# Substitutions at the interface of a nanobody and a Bacillota DNA-binding protein

A tryptophan at the very end of the target chain was the most distinctive residue of the site, surrounded in the starting model by loop and framework residues of the binder. The target was a DNA-binding protein from Bacillota, or possibly one domain of it, and the binder was a nanobody (VHH). All structures and outcomes described here were computed rather than measured.

Target sequence: MMMEMELSVQKAKENNIDIEECYKKVDDFFRKHGVKKIGKGIYKGNKKDFDTFMKAQWDLPTTAWFLKIVDNWYFRYEGDTIEYREDALKSYYEVEARYADFVW

Starting binder sequence: QVQLVESGGGLVQPGGSLRLSCAASGFTSVYARVNWVRQPPGKGLEWVSGIRLLTGSTTYADSVEGRFTIIRDNDKKMVYLQMTSLKTEDTAVYYCARESEDSDDIDERELIVEGQGTQVTVSS

Computed backbone of the complex, before any changes:
Amino acid sequence: MMMEMELSVQKAKENNIDIEECYKKVDDFFRKHGVKKIGKGIYKGNKKDFDTFMKAQWDLPTTAWFLKIVDNWYFRYEGDTIEYREDALKSYYEVEARYADFVW
Amino acid sequence: QVQLVESGGGLVQPGGSLRLSCAASGFTSVYARVNWVRQPPGKGLEWVSGIRLLTGSTTYADSVEGRFTIIRDNDKKMVYLQMTSLKTEDTAVYYCARESEDSDDIDERELIVEGQGTQVTVSS
């Protein structure tokens, strides 16, 4: 399992968002759940961490900052090539479009 | 505007069962969750369970897992908490709650109570 997240310095500045604090919140989330950070905004786990990665994928877009400043966001299974990685922003907007009339 | 109204509380003996109801409406986000939280006497709010309205995906606190079941009814706009094997420590006011859209963290979402809650008392 791997998540790759790139946040925009420019968009963070435009929104008065502390970009390094945003990275820290995601770093702390994965560290708290035992997932290794392997680079800035890059986290690697194994099959046991599936629920942690799914939680991140569902919940990041509902934070006050994520959609305002994210530039790139990908998920892949361990052993997957870049060709098979999921574009999680594309997936988010496809769900939004599919359920645009959702009212509960 | 989101509305949440709790009902179904009561007095039960230890080992008993009870179903709480939450009339829930006004949610427009596909990411919306409805949560049950409780406030034991003299204590703060404690998260109990949550359900995602779109998918029906459920989560539970360790203290209630295996005993409580959160259920949604999309047609009736109802969320239920089916409680079984009740213990005296389950005594609390139970609220259904929504999540703040302005959360800064993926783990620590602010839960917002809209209703007055429903009292559950587990006593011999």

Residues were numbered sequentially along each chain, not by an antibody scheme. A script chose the substitutions, and each candidate was compared with its parent, the best design up to that point.

## The target's aromatic tail and neighboring helices

The binder substitution Thr28→Met was disfavored by the calculation. Threonine had only grazed target Phe102, and the candidate could not be placed reliably on the target. So marginal an original contact did not explain the result.

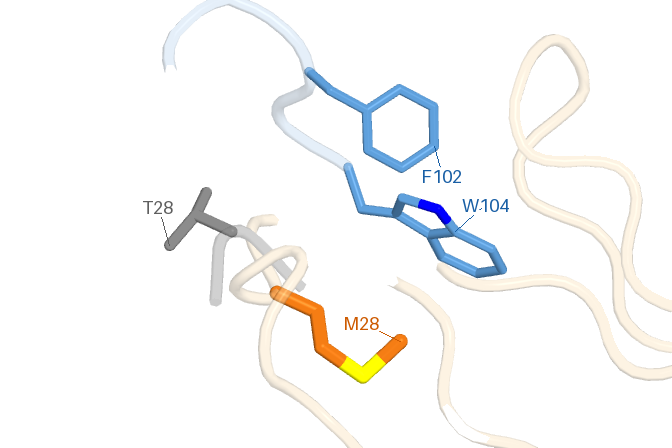
Binder Thr28→Met near target Phe102 and Trp104, with the old side chain in gray, the new one in orange and target residues in blue. Dashes in these pictures mark polar contacts in a single prediction; the discussion ignores those that don't recur across predictions.

Val30→Glu scored below the parent. The binder's valine had rested against target Tyr99 and Phe102, whereas the glutamate candidate gave no dependable model of the complex. A carboxylate is costly to remove from water and was probably a poor replacement for a small hydrophobic group beside these rings.

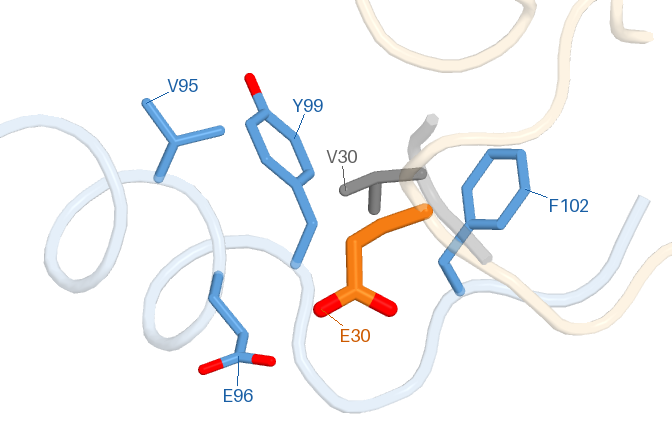
Binder Val30→Glu with target Val95, Glu96, Tyr99 and Phe102.

Together, Leu53→Pro, Leu54→Ile and Glu101→Leu were expected to hurt. In the parent, binder Leu53 lay against target Trp104 and binder Leu54 against target Tyr99 and Phe102, while binder Glu101 skimmed target Thr62, Thr63 and Ala64. The candidate's placement was uncertain. Proline may have distorted the loop facing the aromatic tail, but its effect could not be separated from the others.

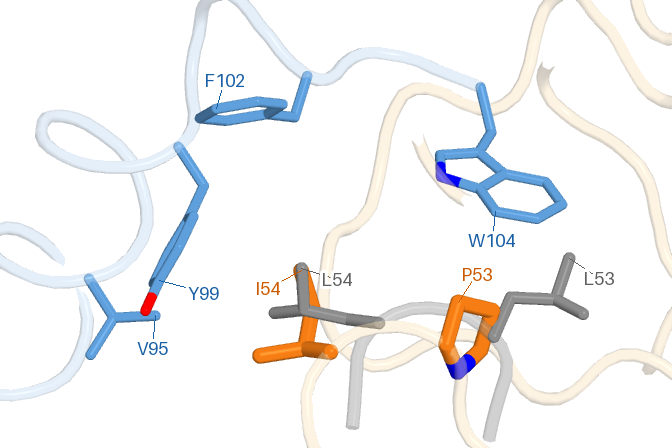
Binder Leu54→Ile and Leu53→Pro with target Val95, Tyr99, Phe102 and Trp104.

Tyr31→Phe scored about level with the parent and was not retained. Either ring packed against target Trp58, Thr62 and Tyr92, suggesting that the hydroxyl contributed little here. Elsewhere, binder Ile106 lost its contact with target Asp59.

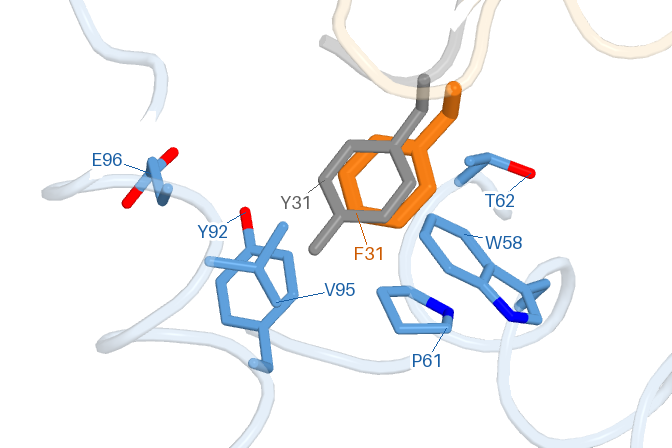
Binder Tyr31→Phe among target Trp58, Thr62, Tyr92, Val95 and Glu96.

The calculation was essentially indifferent to Thr28→Lys, and the starting design remained the parent. Like threonine, lysine made only glancing contact with target Phe102, consistent with a peripheral position where a charge could stay in water.

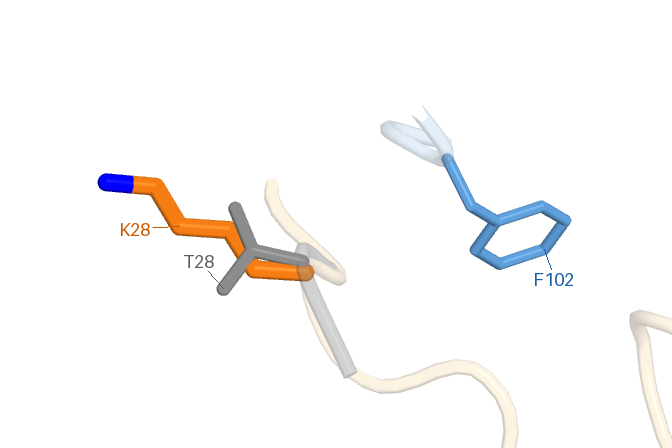
Binder Thr28→Lys beside target Phe102.

## The binder's first and third loops

Ile106→Ser, in the binder's third complementarity-determining loop, was disfavored. Isoleucine had been seated against target Phe29, Asp59 and Leu60, and no reliable arrangement of the chains emerged with serine. The small polar side chain probably could not cover the hydrophobic surface offered by the phenylalanine and leucine.

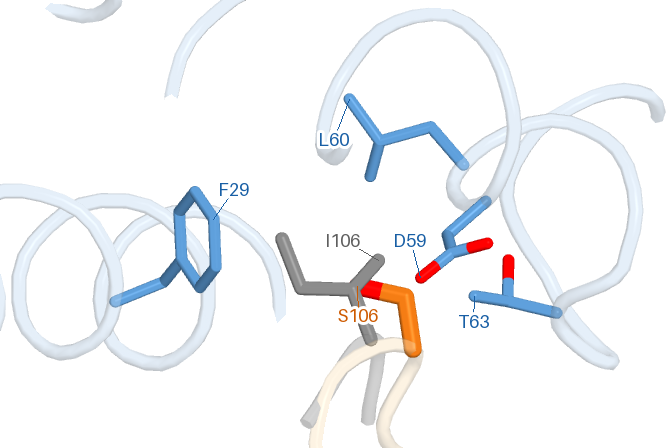
Binder Ile106→Ser with target Phe29, Asp59, Leu60 and Thr63.

Phe27→Ile, in the first loop, was favored, and this candidate became the parent. Both residues formed a main-chain hydrogen bond with the backbone of target Trp104, and binder Ile106 lost its contact with target Asp59. These contacts did not account for the gain, although a smaller, branched side chain may have suited the loop's shape better.

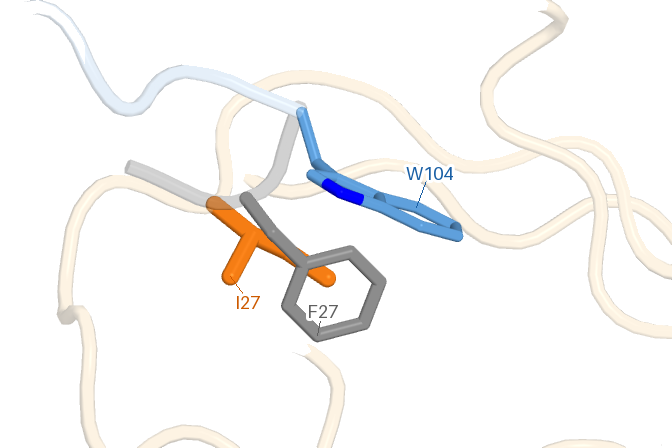
Binder Phe27→Ile beside target Trp104.

The candidate carrying Ile27→Trp, Ser103→Gly and Asp105→Gly scored far below its parent. Binder Ile27 and Ser103 had been hydrogen-bonded, backbone to backbone, with target Trp104 and Ala64, respectively, and binder Asp105 had brushed target Thr63. No trustworthy complex was obtained. Glycines can loosen a loop and tryptophan can crowd one, but neither possibility was tested alone.

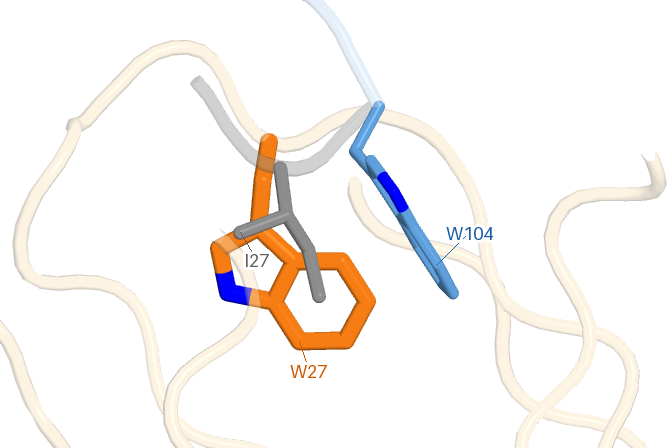
Binder Ile27→Trp beside target Trp104.

Gly26→Met was expected to hurt. The main-chain hydrogen bond to target Trp104 survived, and binder Ile106 regained contact with target Asp59, so the contacts offered no explanation. Glycine tolerates backbone angles that strain other residues, and the loop may have relied on that freedom.

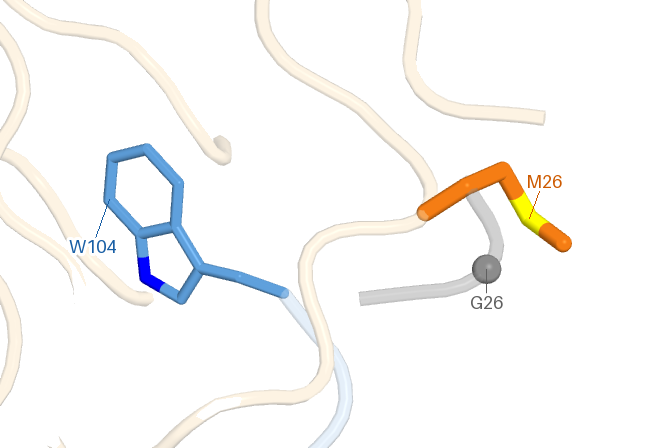
Binder Gly26→Met beside target Trp104.

## The central helix and the patch around target Lys25 and Trp65

The combination of Tyr31→Met, Arg52→Met and Ser103→Leu was disfavored by the calculation. Binder Tyr31 had contacted target Trp58, Thr62 and Tyr92, binder Arg52 had lain against target Trp58 while forming a salt bridge with Asp59, and binder Ser103 had made its backbone bond to target Ala64. The new complex was too uncertain to interpret. Methionine could supply neither an aromatic ring nor a positive charge, which plausibly mattered, though no single substitution could be blamed.

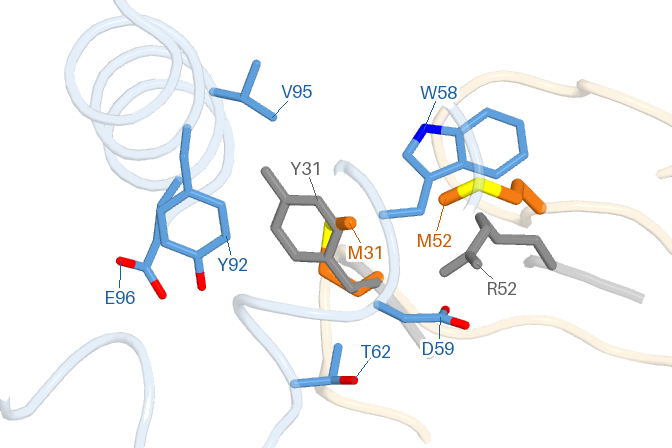
Binder Tyr31→Met and Arg52→Met with target Trp58, Asp59, Thr62 and Tyr92.

With Asp104→Met, the binder scored far above the parent, and the substitution was carried forward. In the parent, the aspartate had packed against target Lys25, formed a salt bridge with it and made a backbone hydrogen bond to target Trp65. Methionine kept the hydrogen bond and the packing against the lysine, and also reached onto the tryptophan.

The neighboring binder Asp105 took over the salt bridge to target Lys25. Binder Arg109 gained a hydrogen bond to the backbone of target Thr62, while binder Ile106 lost contact with target Lys55. A likely reading was that the flexible, nonpolar methionine added hydrophobic contact without leaving the lysine's charge unpaired.

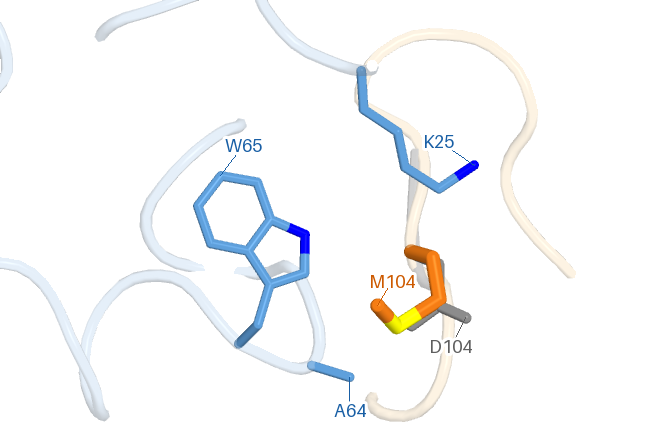
Binder Asp104→Met with target Lys25, Ala64 and Trp65.

Tyr31→Met, Asp105→Trp and Ile106→Met were strongly disfavored as a set. Binder Met31 still met target Trp58, Thr62 and Tyr92 but missed Val95, which tyrosine had reached in this parent. Binder Trp105 spread over target Glu21, Cys22, Lys25 and Trp65 at the cost of the salt bridge to Lys25. Binder Met106 retained target Phe29 and Leu60 and exchanged Val26 for Ala56 and Asp59.

Nearby, binder Met104 lost contact with target Lys25, and binder Asp107 lost its hydrogen bond to target His33 and its salt bridge to target Lys55. The added packing apparently did not compensate for the disrupted polar interactions, although each substitution's share was unknown.

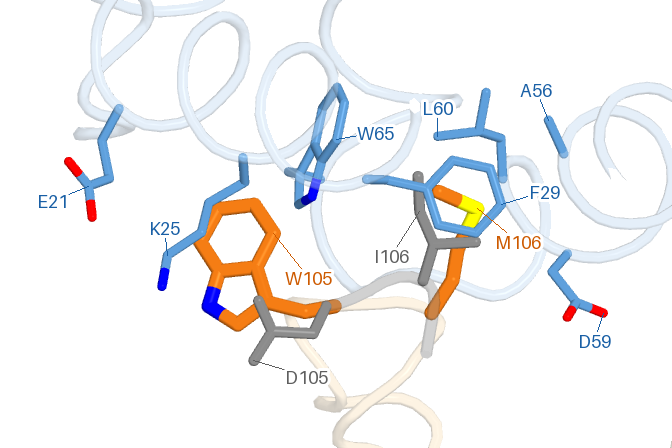
Binder Ile106→Met and Asp105→Trp with target Glu21, Lys25, Phe29, Ala56, Asp59, Leu60 and Trp65.

## The surface from target Trp58 to the tail

Thr55→Asp scored below the parent. The binder's threonine had leaned on target Trp58, whereas aspartate scarcely reached it. The lost packing may have outweighed a new salt bridge between binder Glu108 and target Lys32, at least in this sequence background.

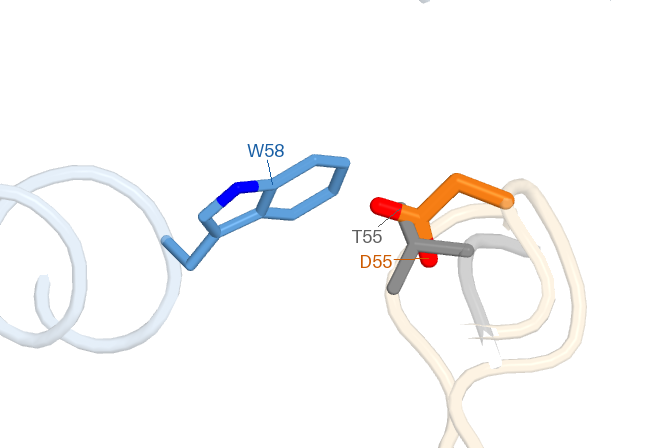
Binder Thr55→Asp beside target Trp58.

Thr28→Lys, now made in the parent carrying Ile27 and Met104, was neutral in the calculation and was not kept. Both side chains stayed at the fringe of target Phe102 and Val103.

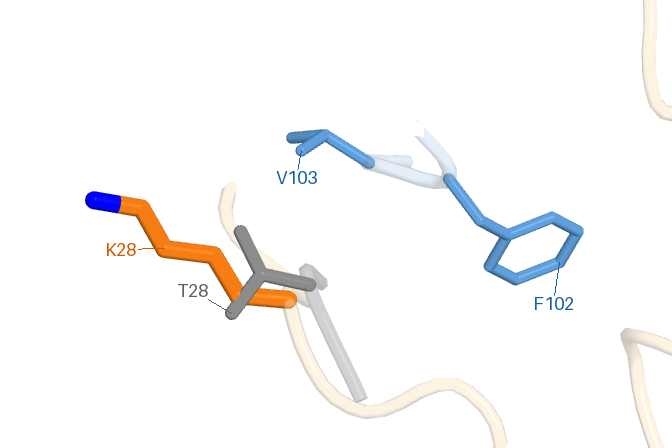
Binder Thr28→Lys near target Phe102 and Val103.

Combining Thr28→Lys, Tyr31→Phe and Thr55→Asp was expected to help, and all three passed into the new parent. Binder Lys28 remained peripheral to target Phe102 and Val103, and binder Asp55 again made little contact with target Trp58. Binder Phe31 retained target Trp58, Tyr92 and Val95 but traded Thr62 for Glu96.

Contacts around the tail also shifted. Binder Ile27 gained packing against target Trp104, binder Leu53 reached target Phe102, and binder Leu54 lost that phenylalanine while gaining target Val95. The hydrogen bonds from binder Gly26 and Asn74 to target Trp104 disappeared. None of the substitutions had helped singly, although Tyr31→Phe had been tested only in the starting design. The gain may therefore have reflected a joint repacking and could not be credited to one residue.

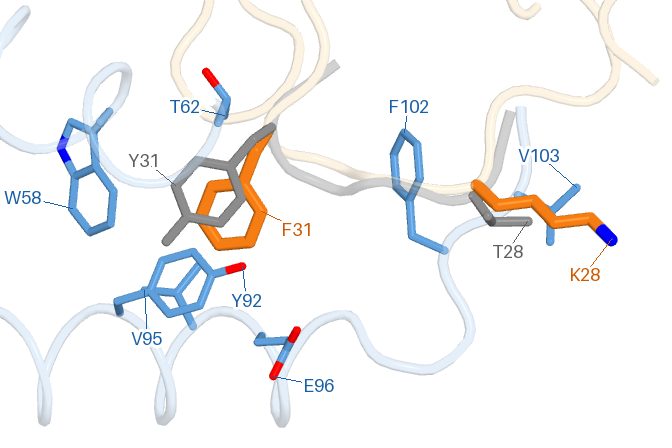
Binder Tyr31→Phe and Thr28→Lys with target Trp58, Thr62, Tyr92, Val95, Glu96, Phe102 and Val103.

Ser29→Met was disfavored. Serine had hardly engaged target Phe102, whereas methionine formed a main-chain hydrogen bond with it and packed against both it and target Trp104. Binder Gly26 also recovered its backbone bond to that tryptophan. However, binder Ile27 lost its packing against target Trp104, binder Val30 lost target Phe102, and the salt bridge from binder Arg52 to target Asp59 broke. The new contacts seemed to have displaced more useful ones.

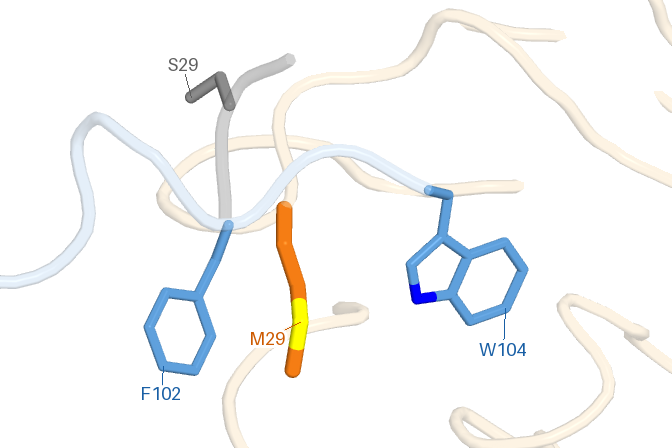
Binder Ser29→Met near target Phe102 and Trp104, with the old binder superimposed on the new pose.

## Charged residues along the interface

Lys28→Ile, Asp102→Trp and Asp105→Glu together scored far below the parent. Binder Lys28 had only skirted target Phe102 and Val103, as had binder Asp102 with target Ala64, while binder Asp105 had held the salt bridge to target Lys25. The candidate had no well-defined position on the target. A bulky tryptophan or a longer acidic side chain might have disturbed the third loop, but the cause remained unresolved.

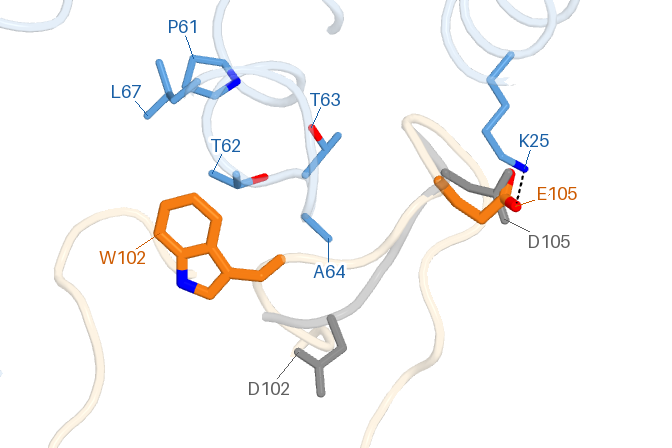
Binder Asp105→Glu and Asp102→Trp with target Lys25, Pro61, Thr62, Thr63, Ala64 and Leu67.

The set Phe31→Pro, Arg33→Ser and Asp102→Glu was expected to hurt greatly. Binder Phe31 had nestled among target Trp58, Tyr92, Val95 and Glu96. Binder Arg33 had paired with target Asp59 despite the like charge of target Lys55 nearby, and binder Asp102 had just reached target Ala64. No reliable complex resulted. Removing both an aromatic ring and a salt bridge was a plausible cause, though the effects were not isolated.

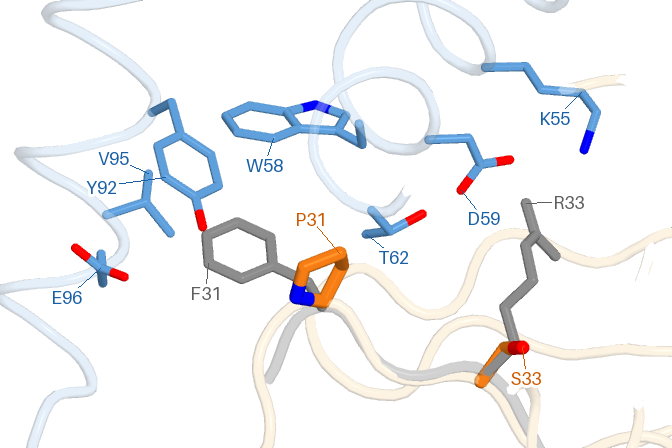
Binder Phe31→Pro and Arg33→Ser, superimposed on the parent's pose, with target Lys55, Trp58, Asp59, Tyr92, Val95 and Glu96.

## The whole interface

The best design carried Phe27→Ile, Thr28→Lys, Tyr31→Phe, Thr55→Asp and Asp104→Met. It scored far above the starting binder, and its interface was predicted with confidence.

Final binder sequence: QVQLVESGGGLVQPGGSLRLSCAASGIKSVFARVNWVRQPPGKGLEWVSGIRLLDGSTTYADSVEGRFTIIRDNDKKMVYLQMTSLKTEDTAVYYCARESEDSMDIDERELIVEGQGTQVTVSS

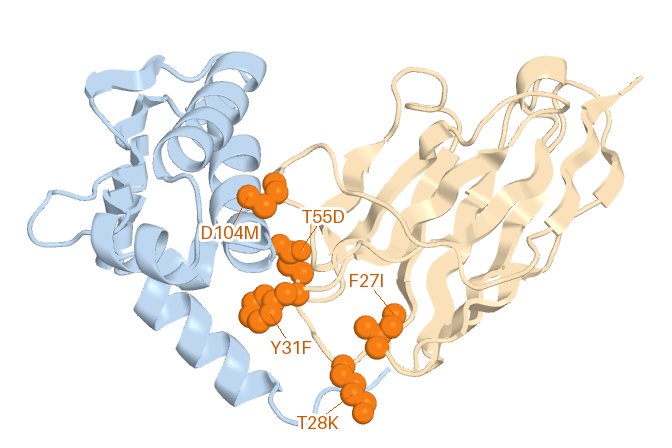
The final complex, with the target in pale blue, the binder in pale orange and side chains that differ from the start as orange spheres.

The predictions favored a binder that covered the target's aromatic residues with nonpolar side chains. Binder Ala24, Ile27, Leu53 and Val79, together with Lys77, enclosed target Trp104, while binder Val30 and Leu54 met target Tyr99. An aromatic ring at binder position 31 suited target Trp58 and Tyr92 and did not need a hydroxyl. In the third loop, isoleucine at position 106 suited target Phe29 and Leu60, and methionine at position 104, against target Lys25 and Trp65, gave the largest predicted gain from a single substitution.

The favored design also paired the surrounding charges: binder Arg33 and Arg52 with target Asp59, binder Asp105 with target Lys25, and binder Asp107 and Glu108 with target Lys32. Support for these pairs was indirect, since none of those binder residues was changed alone. Binder position 28 accepted threonine or lysine, and Asp55 was favored only in combination.

The predictions argued against glutamate at binder position 30, serine at 106, and methionine at 26, 28 or 29. More tentatively, they discouraged introducing proline, glycine or tryptophan into the contacting loops. Added hydrophobic contact was favored where the salt bridges to the target were preserved or replaced, and disfavored in candidates that gave them up.